# Mutating a nanobody against an ADF-H domain protein

The target is an ADF-H domain-containing protein from Chytridiomycetes.

Target sequence: MIYMLKHSRKAKSNAALILKIDIQSLTVIKDQFFDDAALADIAEELPDSTPRFLVVSYEMKHRDGRISYPLVGIYYNPTGSSTNNRMLYASTSSHLFQKADITGKVFDVTDPEELTDEWMIQKLEASLTRP

Starting nanobody, numbered sequentially along the chain: QVQLAESGGGLVQAGGSLRLSCAASGRDFSLDMMGWFRQAPGKERDFVAGIIGEVGVTYYADSVKGRFTITRDNYKNTLYLQMDSLKPEDTAVYYCKGVVLPGGGSLPIEVWGQGTLVTVSS

The two are predicted to dock like this:
Amino acid sequence: MIYMLKHSRKAKSNAALILKIDIQSLTVIKDQFFDDAALADIAEELPDSTPRFLVVSYEMKHRDGRISYPLVGIYYNPTGSSTNNRMLYASTSSHLFQKADITGKVFDVTDPEELTDEWMIQKLEASLTRP
Amino acid sequence: QVQLAESGGGLVQAGGSLRLSCAASGRDFSLDMMGWFRQAPGKERDFVAGIIGEVGVTYYADSVKGRFTITRDNYKNTLYLQMDSLKPEDTAVYYCKGVVLPGGGSLPIEVWGQGTLVTVSS
């Protein structure tokens, strides 16, 4: 799933994959996939009290007219999450995103309302300020 | 490719103890999640215990909490299940599971051992 998202960067607008840890099967599974969605629509699908991992192919329109599709990792950790769930997802998050080759563009979100285009552009521009 | 090999199963009296081992081998692998499942006769394979991430956060099925302990030796790439206070209801084939998160964002790869039989007599 992450491979498809990473290699199908020709997806329109935004594409996103929401992942969760399934203890009963002891693996990471797909919670939901979006092939063309606004960040607000993705945010509406996030649970109130359980963490998730998100991988987003974001359509970024630069000021010079160039369009790019950066792949962004999001660790969603709502304040309503149990201590055990926070520890489980936190201990897995860096390893998961490192294996997915998304290092350097991984951001934390604790409230679904933070997930906006303005927020995303600000975070991506801050990560690209290097020469 | 990762291979898993279980050992340590056998016959034990109720109230007794066993320690299962699961040795992981192969080339260029990293197991991000490991755990134990069991399948009793006529039943589906059920989760027993798991250990996840570099820190090694552990989880247990309710039926084994306080009796079973999962541990991992990262140097030997070996997973253990210490089973204490065994009950006849614990009789099952125990399977080791490993999950590899491959580089480049590929799908998780699940690996299973062949299983080891644990029989708890009353």

All structures and outcomes here are computed predictions, and none has been confirmed by experiment.

1. G50S, Y59H and G105P together are predicted to weaken binding. Before the change, the nanobody's Y59 in CDR2 rests against target I23 and L88, while G50 grazes target L26 and G105 in CDR3 brushes the target's N-terminus. The variant has no reliable placement on the target. Histidine may cover the hydrophobic patch less well, or either glycine may be hard to replace, but the effects cannot be separated.

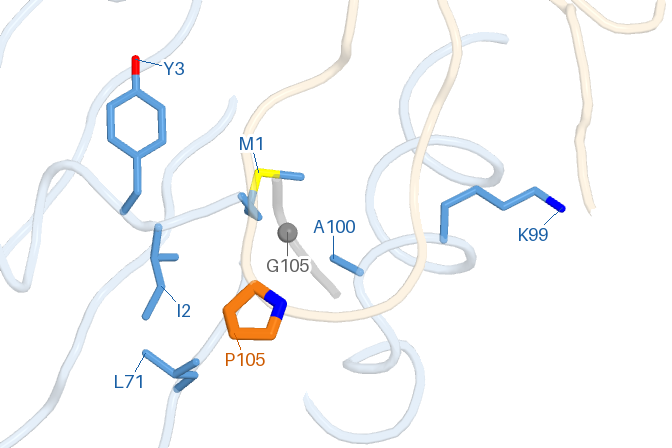
G105P near target M1, I2, Y3 and K99, with the old side chain in gray, the new one in orange and target residues in blue. In every panel, a dashed line is a polar contact in that particular model; the discussion ignores those that don't recur across predictions.

2. Combining G35L, V99L and G104K gives a poorer predicted binder. G35 in CDR1 and V99 in CDR3 both lie at the edge of target L26, and G104 makes a backbone hydrogen bond with target K99. The new binding mode is uncertain. Larger residues could crowd L26, and the added lysine could be repelled by target K99.

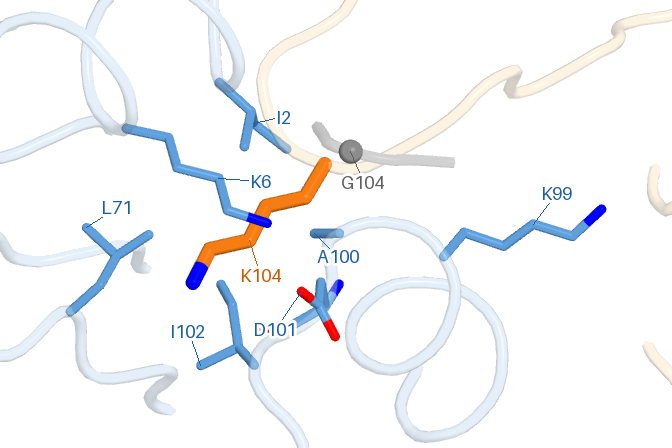
G104K laid onto the earlier design's pose, near target I2, K6, K99 and D101.

3. The CDR2 pair G53A and Y59F is predicted to be neutral, so neither is kept. Without its hydroxyl, the ring at 59 still meets target L88 but trades I23 for N84, and A53 loses glycine's faint touch on target S91. Elsewhere, nanobody I52 moves from target L26 to S91, E54 gains target H95, and M33 lets go of target I21. The gains and losses seem to cancel.

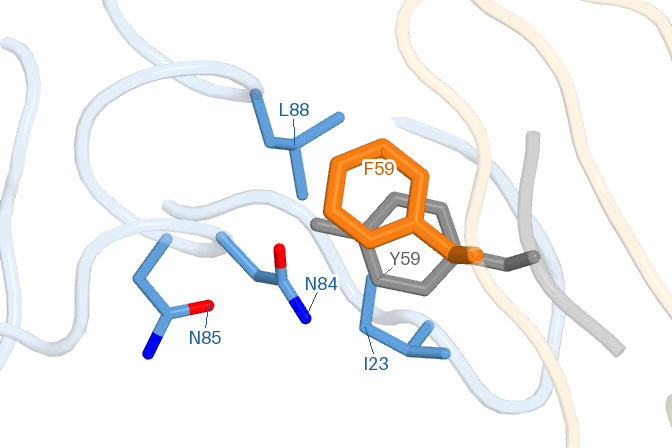
Y59F with target I23, N84, N85 and L88.

4. G35I on its own is predicted to be deleterious. The original glycine only just reaches target L26, and with isoleucine the complex can no longer be modelled with confidence. A light contact can look like room to grow, but here a bulky, branched side chain probably crowds L26 or the nanobody residues around it.

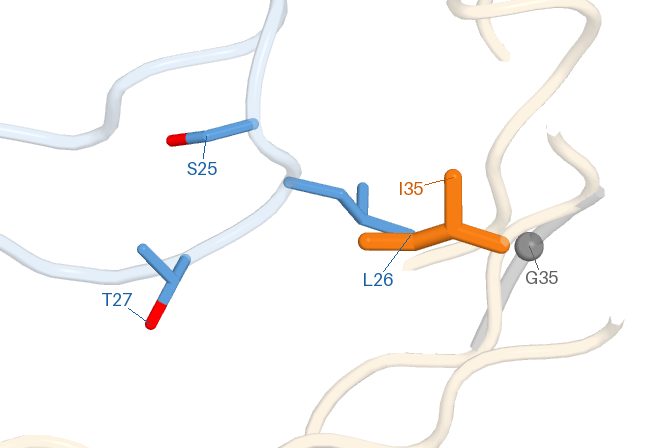
G35I laid onto the earlier design's pose, beside target S25, L26 and T27.

5. With G35A and S106P, the nanobody is a poorer predicted binder. S106 in CDR3 has no lasting contact with the target, and G35 only skims target L26, yet the variant finds no dependable pose. Even a methyl group may be too much at 35, although proline could equally be bending CDR3 out of shape.

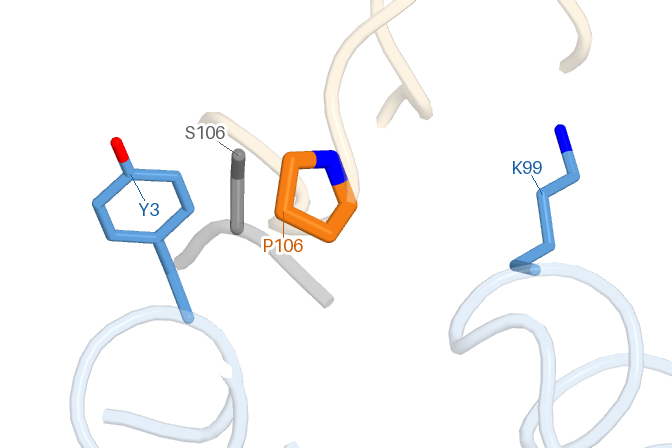
S106P laid onto the earlier design's pose, near target Y3 and K99.

6. V55K with K97R is predicted to weaken binding. V55 in CDR2 sits against target S91, and K97 in CDR3 hydrogen bonds to the backbone of target S25. Neither contact can be followed in the variant, whose placement is unclear. Arginine keeps the charge, but its broad tip may not fit where lysine's amine does, and a charge at 55 may also be unwelcome.

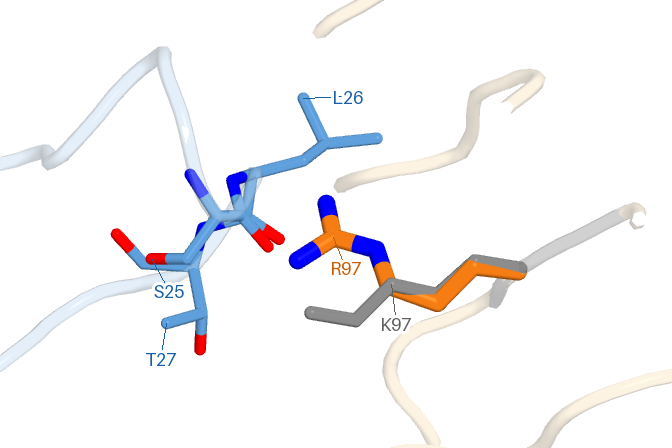
K97R laid onto the earlier design's pose, beside target S25, L26 and T27.

7. The triple mutation G35R, G50T and V99T is predicted to be deleterious. All three original residues lightly border target L26, and no convincing complex emerges once they change. Surrounding a leucine with a charge and extra hydroxyls is plausibly costly in both space and polarity, though no single mutation can be blamed.

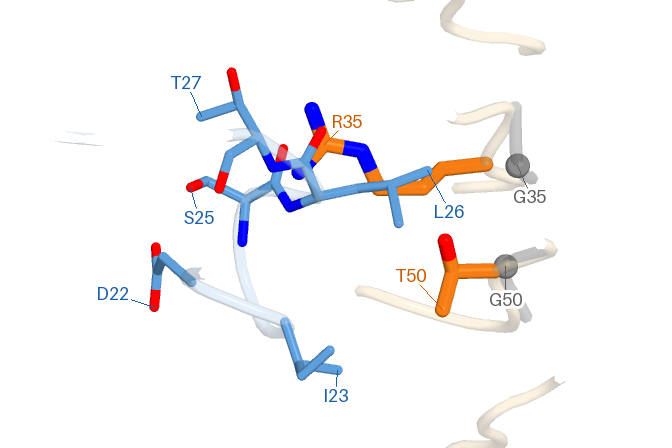
G35R and G50T laid onto the earlier design's pose, near target I23, S25, L26 and T27.

8. P102A makes a better predicted binder and becomes the best design so far. Proline and alanine at this CDR3 position both barely reach target K99, so the local contact does not explain the gain. The new feature lies farther along the loop, where nanobody E110 hydrogen bonds to target T27. Removing proline's ring may let CDR3 settle differently.

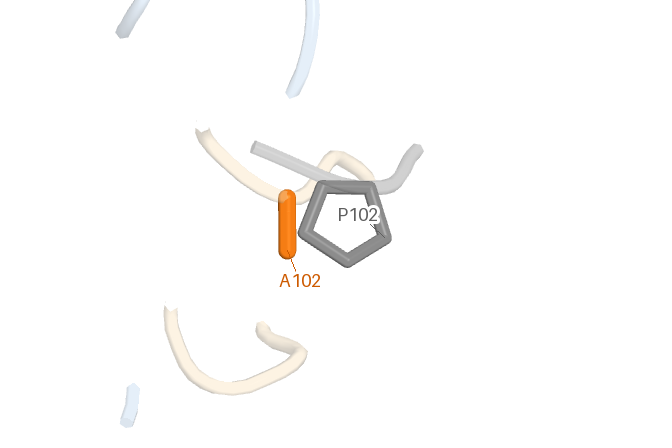
P102A, with no target residue close enough to be drawn.

9. G104L, made on the design carrying A102, is predicted to be neutral and is set aside. The backbone hydrogen bond at 104 switches from target K99 to I2, and the leucine nestles among the target's I2, V55, L96, F97 and A100. However, the bond between nanobody E110 and target T27 disappears, which may offset the added hydrophobic packing.

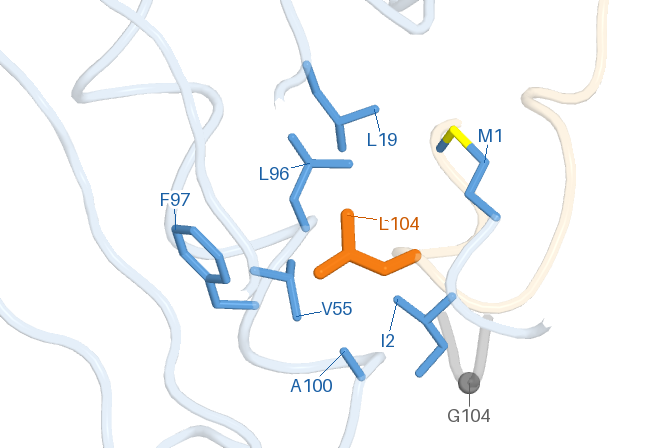
G104L with the old binder laid onto the new pose, among target I2, V55, L96, F97 and A100.

10. V100L leaves predicted binding about the same and is not carried forward. Neither valine nor leucine at this CDR3 position holds a steady contact with the target, so the extra carbon apparently has little to work with. Nanobody V55 picks up target M87, without a clear benefit.

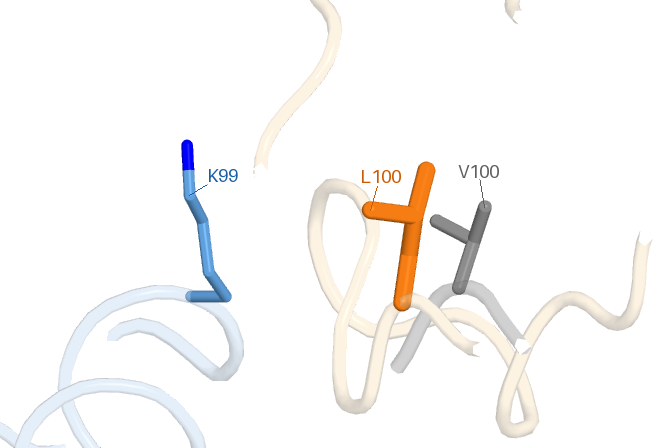
V100L near target K99.

11. G50D and I52V together yield a far poorer predicted binder. In the best design so far, I52 in CDR2 spans target L26 and L88, with G50 just touching L26. The variant cannot be placed reliably. A likely reading is that aspartate brings a charge to a greasy surface while valine shortens the reach across it, but their shares are unknown.

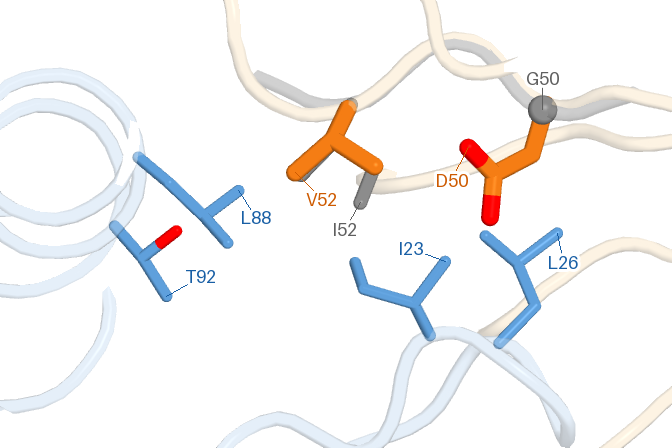
I52V and G50D laid onto the earlier design's pose, near target I23, L26, L88 and T92.

12. V55L, V57L and G104P are together predicted to strengthen binding, and all three join A102 in the best design so far. Neither CDR2 valine holds a steady target contact in the preceding design. Now L57 lies against target M87 and L88, L55 grazes target M87 and S91, and nanobody E54 hydrogen bonds to target H95. P104 gives up glycine's backbone bond to target K99 and has no consistent contact of its own. The leucines' longer reach toward the helix is an appealing explanation, but proline may also help by shaping CDR3.

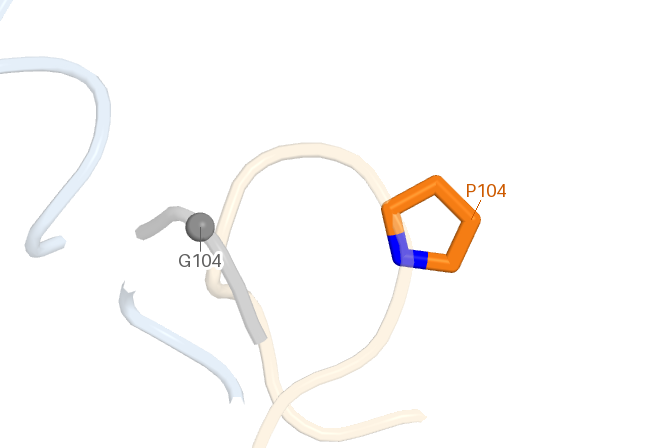
G104P with the old binder laid onto the new pose, and no target residue close enough to be drawn.

13. L101F is predicted to be neutral, and the best design so far stands. Leucine at this CDR3 position contacts target V28 and T92, and the larger ring keeps both while extending to H95, L96 and K99. Meanwhile, nanobody D32 exchanges its salt bridge with target K99 for packing against H95, and E54 loses its hydrogen bond to H95. The broader nonpolar contact appears to be paid for in polar ones.

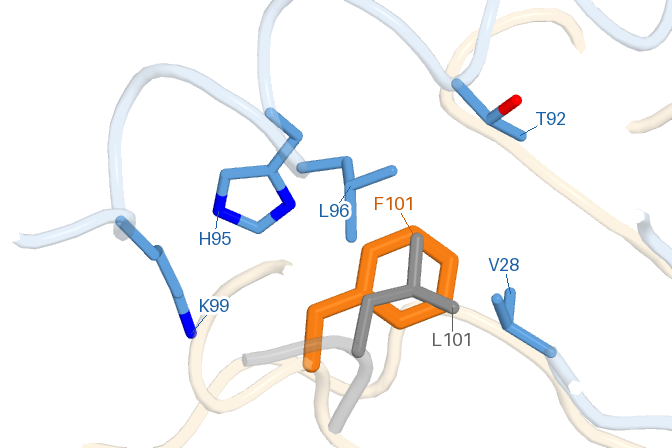
L101F among target V28, T92, H95, L96 and K99.

14. The pairing of G35M and A102V is predicted to be strongly deleterious. Going in, A102 leans on target K99 and G35 still only brushes target L26; afterward, the binding mode is unresolved. Valine may crowd K99, but methionine is a natural suspect, since every variant that replaces G35 has fared worse.

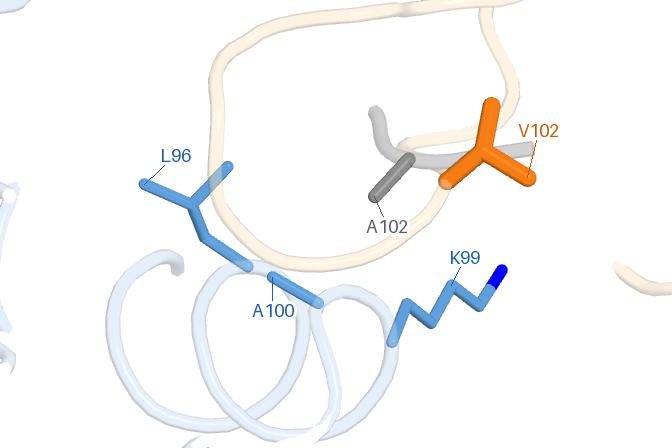
A102V laid onto the earlier design's pose, near target L96, K99 and A100.

15. L101F combined with P108V is a far better predicted binder, and both mutations are kept. F101 again covers target V28, T92, H95, L96 and K99, and the D32 salt bridge and E54 hydrogen bond are again lost. This time V108 in CDR3 packs against target V28, which proline only skimmed. Nanobody P104 gains a backbone hydrogen bond with target I2 and contact with Y3, while Y59 reaches target N84. Since L101F alone is neutral, P108V makes the difference, possibly by freeing the loop to meet the target's N-terminus. Whether it needs F101 to do so is untested.

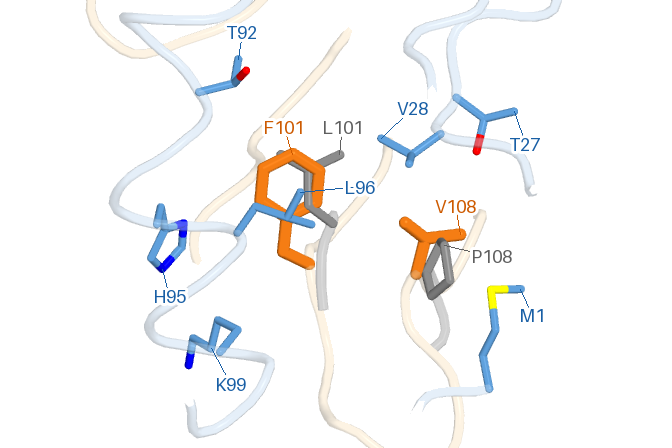
L101F and P108V with target M1, T27, V28, T92, H95, L96 and K99.

The best design overall carries V55L, V57L, L101F, P102A, G104P and P108V. It is a far better predicted binder than the starting nanobody, and its interface is modelled with confidence.

Final sequence: QVQLAESGGGLVQAGGSLRLSCAASGRDFSLDMMGWFRQAPGKERDFVAGIIGELGLTYYADSVKGRFTITRDNYKNTLYLQMDSLKPEDTAVYYCKGVVFAGPGSLVIEVWGQGTLVTVSS

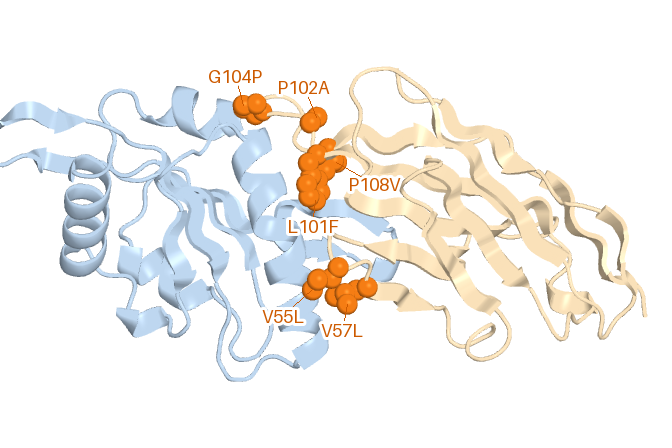
The whole final complex, with the target in pale blue, the nanobody in pale orange and side chains that differ from the start as orange spheres.

For this target, the predictions favor hydrophobic coverage of L26 and the neighboring helix. Nanobody M33, F37 and I52 gather around target L26, F47 and Y59 cover target I23, and leucines at 55 and 57 reach target M87, L88 and S91. In CDR3, they favor F101 together with V108 over target V28, with the ring extending along the helix from T92 to K99, and L107 against target L19 and L96.

The modelled polar anchors are nanobody K97 to the backbone of target S25 and L26, D32 to target H95, Y59 to target N84, and E110 to target T27. Backbone bonds also join nanobody P104 and G105 to the target's N-terminus. Loop shape appears to matter too, with alanine favored at 102 and valine at 108 in place of proline.

The predictions argue against enlarging G35 and, more tentatively because those mutations never come alone, against replacing G50 or K97 or placing charges beside target L26. Extra packing that comes at the expense of existing polar contacts brings no predicted gain by itself.